# Fitting a nanobody to diamine acetyltransferase 1

This site on diamine acetyltransferase 1 posed a problem of mixed chemistry. Phenylalanines and methionines lay along its strands, right beside acidic side chains and near an arginine-bearing loop. A nanobody had to cover the greasy surface without depriving the polar groups of hydrogen-bond partners. Every structure and effect described here was computed, and none rests on a binding measurement.

Target sequence: MGCFSSCISWDPLITGHSIVGFAMYYFTYDPWIGKLLYLEDFFVMSDYRGFGIGSEILKNLSQVAMKCRCSSMHFLVAEWNEPSINFYKRRGASDLSSEEGWRLFKIDKEYLLKMAAEE

Starting nanobody: EVQLVESGGGLVQPGRSLTLSCAASGFTVGDYLMGWYRQAPGKQRELVAAISNHSTVNADSVKGRFTISRDNAKNSIYLQMNSLRPEDTALYYCARLNNDIGGGLEEYWGQGTQVTVSS

Modelled complex:
């Protein structure tokens, strides 16, 4: 299935390491591209933005992906979140929704229960 | 509008437990990365735990002792604090974390709830 999480401390003035940014991720498989790293959440504290911490975390995730023989990294970004979209595009990300036409669908618990209890 | 209201703080003896609560309004907690911060006198504010859909991360200083959780029905998050120590004394804040690395908007947080661990 997969595993998750990493935590990075970047403040050398703190004697105990603090969370200043992190990524939550797991591994999955796609039928034609194989193993991939799915990036669930990617966060840097606002006070620590602009110091390249996001780039360092993404570099570390890329190293994990290569060590684990992933063929790609996938994630969702909210459409309104232009700063994050630009951050990723500058680093080679492509928008699969516009380029390949995939859509994300959800079936809520109510309907799952209904289908599971079919008559 | 977005509001976060913390409660459950107080004076407790070392070794005891305490549960902090954070009631959210103006948004659905299950849709966002949520976290608990703390700030002790004379120290920088630190993120102690975060929760996403089903994944969590904890600061090293509280691993094994603190547990973040979420109750979507009550639109709330919690921090279970076990084996409390005097160094856990701080003002604790609930936060909606901005999952944006490219220069997005800051976190939202409440006014905090005081936790004092003392004999």
């Amino acid at each position: 299935m997969g595993c998750f999480s990493s935590c990075i401390s970047w403040d050398p003035l703190i004697t105990g390491h603090s969370i200043v940014g992190f990524a939550m991720y797991y591994f999955t498989y796609d039928p034609w591209i194989g193993k991939l790293l799915y990036l669930e959440d990617f966060f840097v504290m606002s006070d620590y933005r602009g110091f390249g911490i996001g780039s360092e975390i993404l570099k570390n995730l890329s190293q994990v992906a290569m060590k684990c023989r992933c063929s790609s990294m996938h994630f969702l970004v909210a459409e309104w979140n232009e700063p994050s979209i630009n951050f990723y595009k500058r680093r080679g990300a492509s928008d699969l929704s516009s380029e390949e036409g995939w859509r994300l669908f959800k079936i809520d618990k109510e309907y799952l229960l209904k289908m599971a209890a079919e008559e | 509008e977005v509001q976060l209201v913390e409660s459950g703080g107080g004076l407790v003896q070392p070794g005891r437990s305490l549960t902090l609560s954070c009631a959210a309004s103006g948004f659905t907690v299950g849709d966002y990365l949520m976290g608990w911060y703390r700030q002790a006198p004379g120290k920088q504010r630190e993120l102690v735990a975060a929760i996403s859909n089903h994944s969590t991360v904890n600061a090293d200083s509280v691993k094994g002792r603190f547990t973040i959780s979420r109750d979507n029905a009550k639109n709330s998050i919690y921090l279970q604090m076990n084996s409390l120590r005097p160094e856990d004394t701080a003002l604790y804040y609930c936060a909606r974390l901005n999952n944006d690395i490219g220069g997005g908007l800051e976190e939202y947080w409440g006014q905090g709830t005081q936790v004092t661990v003392s004999s």

Residues are numbered sequentially along each chain, without an antibody numbering scheme. At the start, the binder's L33 in CDR1 lay against target F22, D41 and F43. CDR2 covered target F22, M24 and E40, while CDR3 reached target F42, R49 and S84. Each round applied several swaps to the incumbent, the best design up to that point.

## Round 1: T56A, N99D, I101V

With T56A, N99D and I101V, the variant scored far below the starting design. It could not be placed reliably on the target, so only the old contacts offered clues. Binder N99 had hydrogen-bonded to target D41, which an aspartate would probably repel. Valine also shortened the side chain that had rested on target F42, V44 and F87, whereas binder T56 had only grazed target M24.

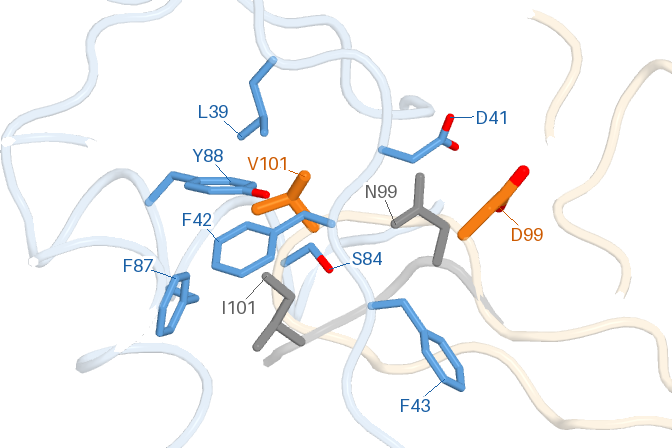
I101V and N99D overlaid on the earlier pose near target D41, F42 and F87, with old side chains gray, new ones orange and target residues blue. Each close-up shows one of several predicted models, with close polar atoms joined by dashes; only those that persist from model to model count as bonds in the text.

## Round 2: S52P, N99F

The pair S52P and N99F was computed to be strongly unfavorable. No dependable binding geometry emerged. Phenylalanine could not replace the side-chain hydrogen bond from binder N99 to target D41. Binder S52 had made only faint contact, but proline may have distorted CDR2.

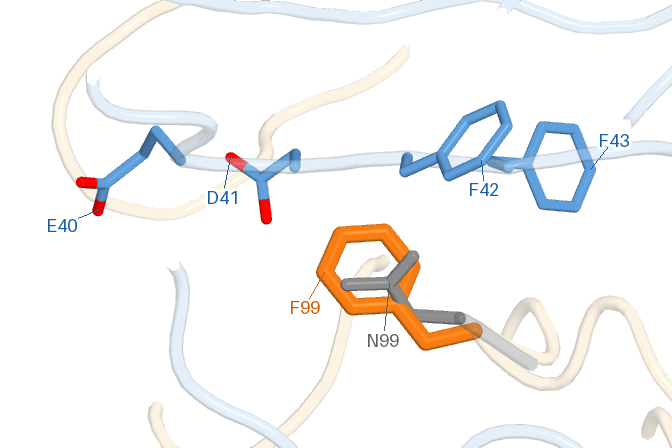
N99F beside target E40, D41, F42 and F43.

## Round 3: D100K, I101L

Predicted affinity was higher with D100K and I101L, and this variant became the incumbent. Binder L101 kept the isoleucine's packing against target F42, V44 and F87. Both positions gave up backbone hydrogen bonds to target R49, but K100 paired its backbone with that of target F42. The gain may therefore have reflected a better-seated loop more than the new charge.

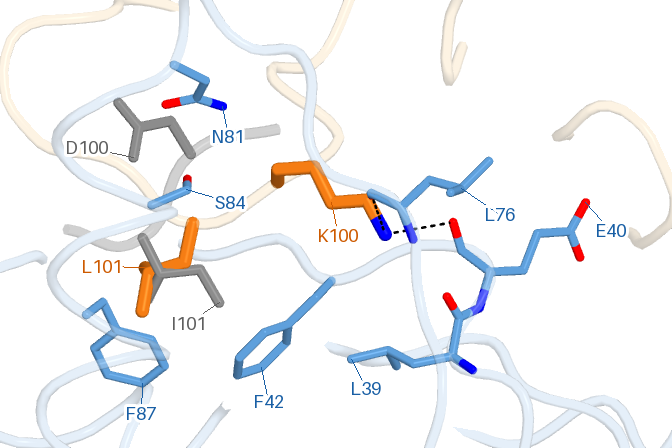
D100K and I101L among target F42, N81, S84 and F87.

## Round 4: V57L, N98G

The variant carrying V57L and N98G scored below the incumbent. The longer leucine kept target F22 but left M24 for W10 and I19, and the nanobody shifted. Binder S52 and S55 also reached target W10, while H54 lost target E40 and L33 lost target D41. The new contacts apparently did not repay those losses, although glycine at 98 may also have loosened CDR3.

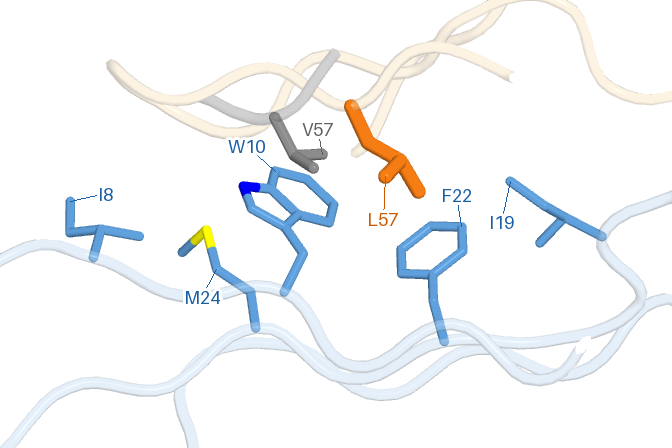
V57L with target W10, I19, F22 and M24.

## Round 5: N98T, N99G, L101I

Combining N98T, N99G and L101I made predicted affinity much lower. The modelled complex was too uncertain to interpret. Glycine removed the side chain that had bonded to target D41 and added flexibility, a plausible cause that could not be separated from the swaps around it.

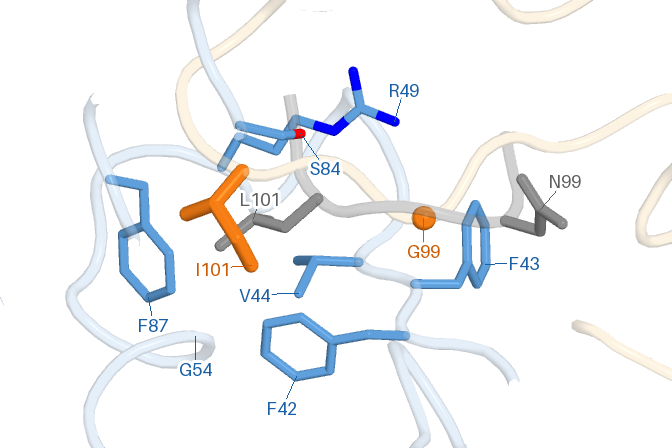
L101I and N99G near target F42, F43, V44 and F87.

## Round 6: T56A, L101I, G103S

Together, T56A, L101I and G103S were computed to be unfavorable. Isoleucine at 101 still met target F42 and F87 but lost V44, perhaps because it branches closer to the backbone than leucine. Binder A56 and S103 only skimmed the surface. A new salt bridge between binder E107 and target R49 was not enough to compensate.

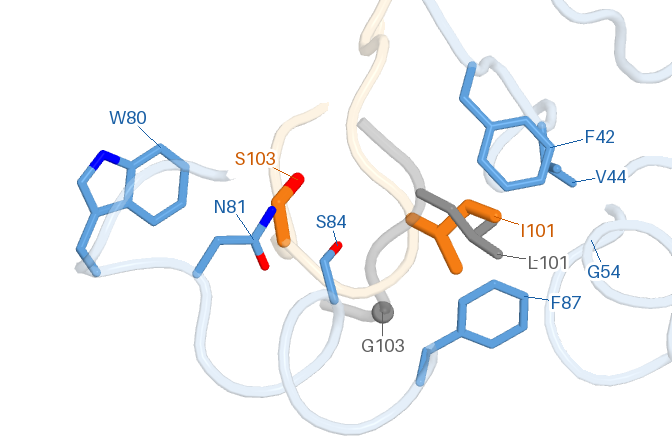
L101I and G103S with target F42, V44, W80, N81 and F87.

## Round 7: S55G, V57L, K100G

Predicted affinity was about unchanged by S55G, V57L and K100G, so the incumbent stayed. Position 55 lost its hydrogen bond to target E40, and L57 again met target W10 and I19 in a shifted pose. Binder G100 preserved the backbone bonds to target F42 and S84 and added one to Y88, suggesting that the lysine side chain had contributed little.

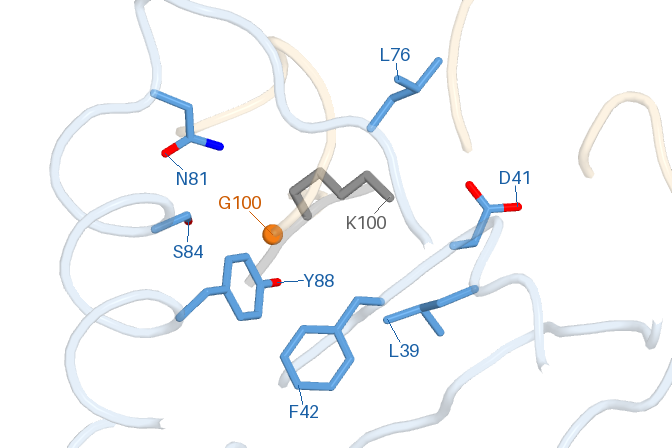
K100G beside target F42, S84 and Y88.

## Round 8: L33H, I51M, N98Y

The swaps L33H, I51M and N98Y scored far below the incumbent. They yielded no credible pose. Binder L33 had covered target F22, M24, D41 and F43, a largely nonpolar patch that probably suited histidine poorly. Binder I51 and N98 had made little or no contact, though their replacements could have altered loop shape.

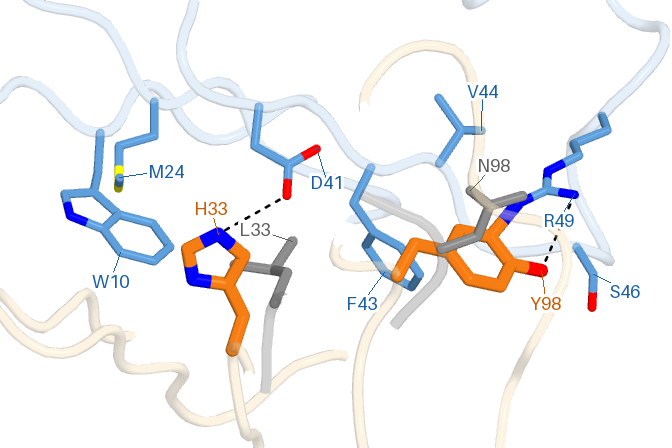
L33H and N98Y near target M24, D41, F43 and R49.

## Round 9: T56D, K100T

With T56D and K100T, predicted affinity was lower. Binder T100 kept the backbone pairing with target F42 and added hydrogen bonds to F42, N81 and Y88, while D56 made no lasting contact. The contacts did not explain the decline, a reminder that extra hydrogen bonds need not improve a design.

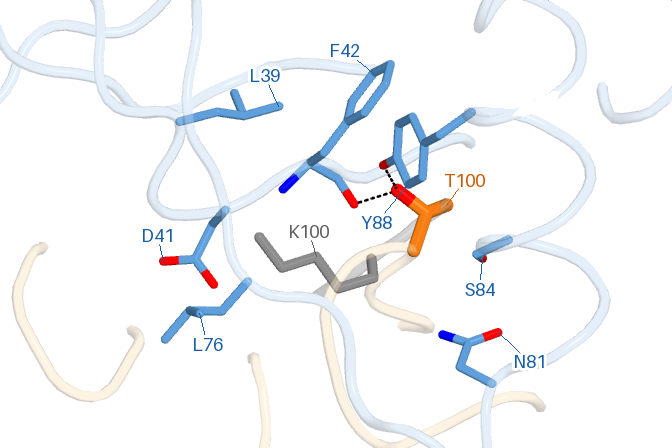
K100T among target F42, N81, S84 and Y88.

## Round 10: L33I, L101F, G102E

The set L33I, L101F and G102E was computed to be highly unfavorable. Its position on the target was unresolved. The backbone of binder G102 had bonded to target R49 and S84, an arrangement that may have left no room for glutamate. Reshaping either leucine could also have spoiled its packing.

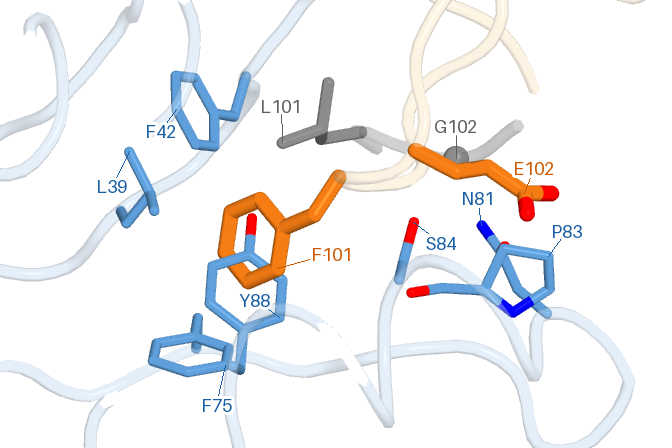
L101F and G102E superposed on the earlier pose, near target F42, P83, S84 and Y88.

## Round 11: L33F, L101S

Predicted affinity was far lower after L33F and L101S. No trustworthy complex resulted. Small, polar serine was unlikely to replace leucine against target F42, V44 and F87, and a ring at binder position 33 may have crowded target F22 and F43.

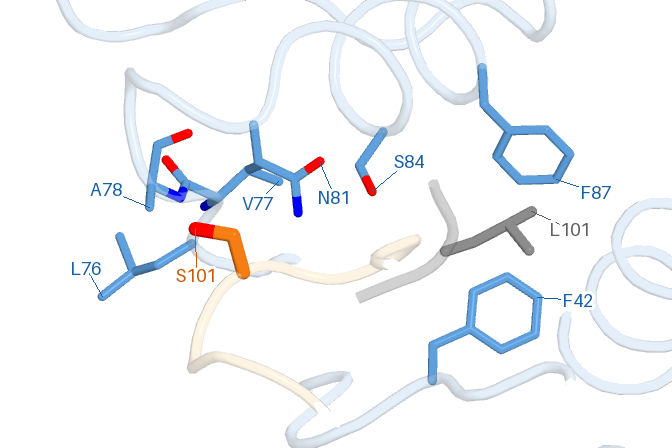
L101S overlaid on the earlier pose beside target F42, S84 and F87.

## Round 12: S55F, N58P

A variant with S55F and N58P scored far below the incumbent. It found no convincing placement. Phenylalanine removed the hydroxyl that had bonded to target E40. Binder N58 had no persistent target contact, so any harm from proline probably came through the nanobody's own backbone.

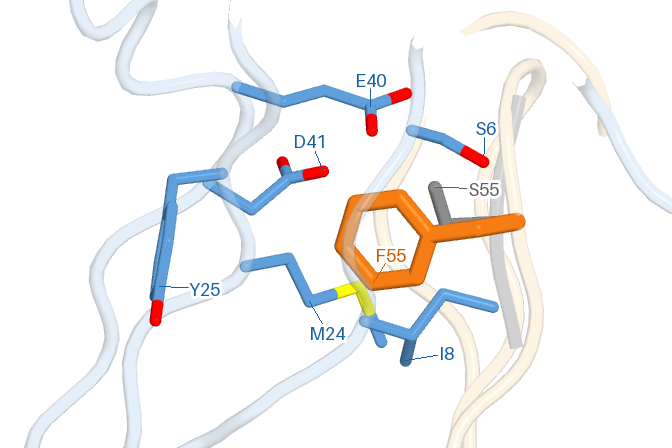
S55F laid onto the earlier pose near target M24, Y25 and E40.

## Round 13: L97K, G103M

Introducing L97K and G103M was computed to be very unfavorable. The binding mode was again uncertain. Binder L97 had rested against target F22 and F43, where lysine would likely bury an unpaired charge. Methionine also added bulk to a glycine-rich stretch that had just brushed target P83.

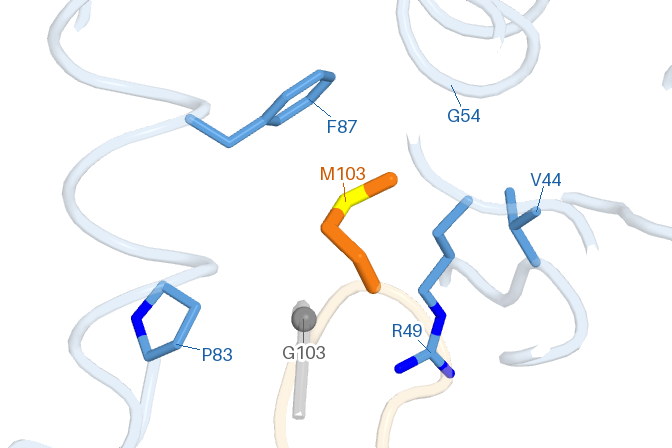
G103M superposed on the earlier pose with target R49, P83 and F87.

## Round 14: V57P, L101I, E107D

For V57P, L101I and E107D, predicted affinity was much lower. There was no reliable structure to inspect. Binder E107 had touched target F43 and hydrogen-bonded to S46, which the shorter aspartate might not reach. Proline could also have disturbed the segment that held binder V57 against target F22 and M24.

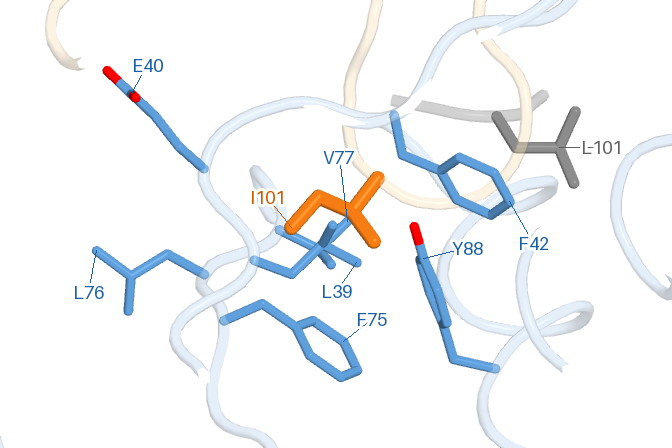
L101I overlaid on the earlier pose among target L39, F42, F75 and Y88.

## Round 15: N98P, N99S, L101I

The combination N98P, N99S and L101I scored above the incumbent and replaced it. Binder P98 leaned on target F43, and S99 kept the hydrogen bond to target D41 while its backbone reached N81. Residue 101 left target F42, V44 and F87 for L39, E40, D41 and F75, and paired its backbone with target A78. Binder G103 gained a backbone bond to target W80.

L101I had also appeared in losing variants, so its value seemed to depend on its neighbors. Proline, serine or both may have let CDR3 settle differently.

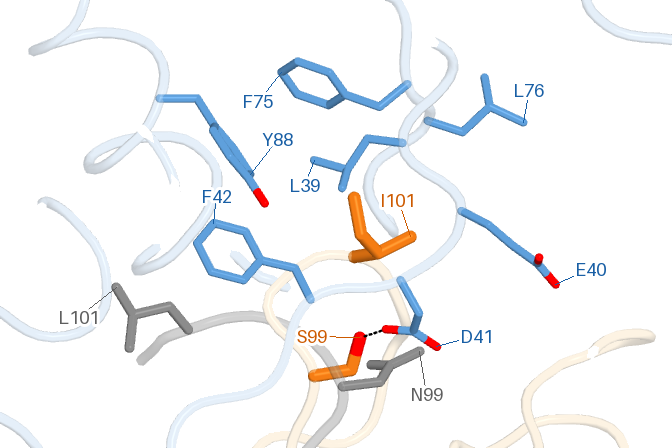
L101I and N99S near target L39, D41 and F75, with the old binder laid onto the new pose.

## Round 16: P98N, K100L, I101L

The swaps P98N, K100L and I101L were computed to be favorable and were carried forward. In the rearranged loop, binder K100 had lain against target F42, V44 and F87, close to the like charge of R49. Leucine removed that likely repulsion, kept the backbone pairing with target F42, and nestled against F42, F43, V44 and R49.

The restored binder N98 hydrogen-bonded to target S46 and R49. Binder L101 stayed beside target L39 and F75 and added F42 and Y88. Any of these changes could have contributed.

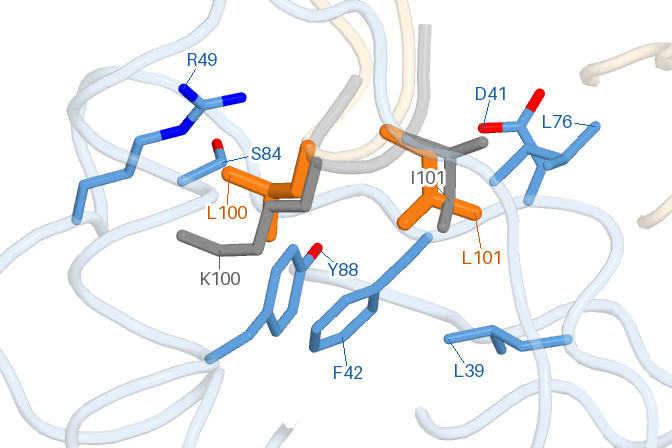
K100L and I101L among target L39, F42, R49 and Y88.

## Round 17: S52N, S55R, L101I

With S52N, S55R and L101I, the design scored far below the incumbent. Binder R55 formed a salt bridge with target E40, but the backbone bonds from binder positions 53 to 55 to that glutamate disappeared. Binder N52 lacked the serine's bond to target D41, and I101 lost target F42 and Y88. The charge pair was apparently a poor exchange for that hydrogen bonding and aromatic contact.

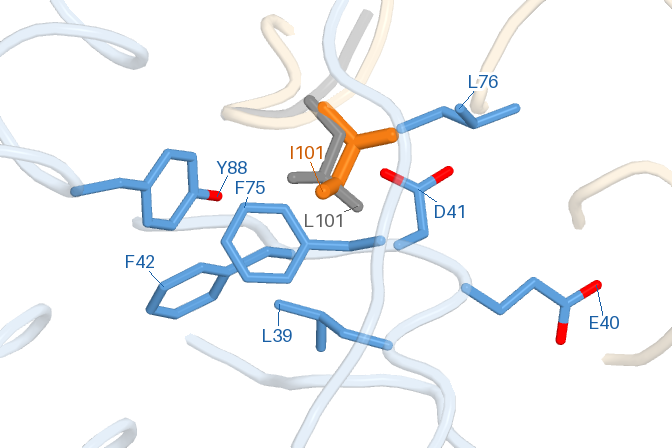
L101I with target L39, F42, F75 and Y88.

## The resulting design

The best design overall came from round 16. It differed from the start by N99S, D100L and I101L, its predicted affinity was far higher, and its interface was modelled with confidence.

Final nanobody: EVQLVESGGGLVQPGRSLTLSCAASGFTVGDYLMGWYRQAPGKQRELVAAISNHSTVNADSVKGRFTISRDNAKNSIYLQMNSLRPEDTALYYCARLNSLLGGGLEEYWGQGTQVTVSS

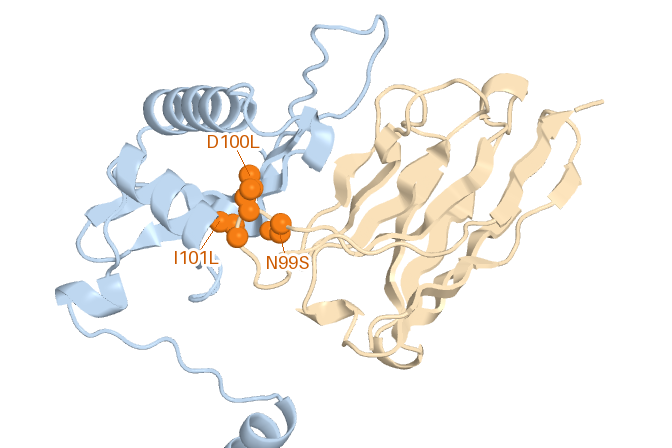
The whole final complex, with the target pale blue, the binder pale orange and side chains that differ from the start as orange spheres.

## What this target wants from a binder

Because no swap was tested alone, these preferences are inferences. In CDR3, the predictions favored leucines at 100 and 101, the first against target F42, F43 and V44, the second against L39, F75 and Y88, with their backbones paired to target F42 and A78. They also favored compact hydrogen-bonding side chains just before them: N98 for target S46 and R49, and S99 for target D41.

Elsewhere, the favored design covered target F22 and F43 with aliphatic residues, notably L33, L47, V57 and L97. It met target E40 and D41 with serines at 52 and 55 and with the CDR2 backbone.

The predictions disfavored variants that put polar or charged groups at binder positions 33, 97 or 101, removed the side-chain donor at 99, added bulk at 55, 102 or 103, or placed proline in CDR2. Overall, they favored close nonpolar packing supported by backbone hydrogen bonds, and a new salt bridge did not rescue a variant that had lost some of that fit.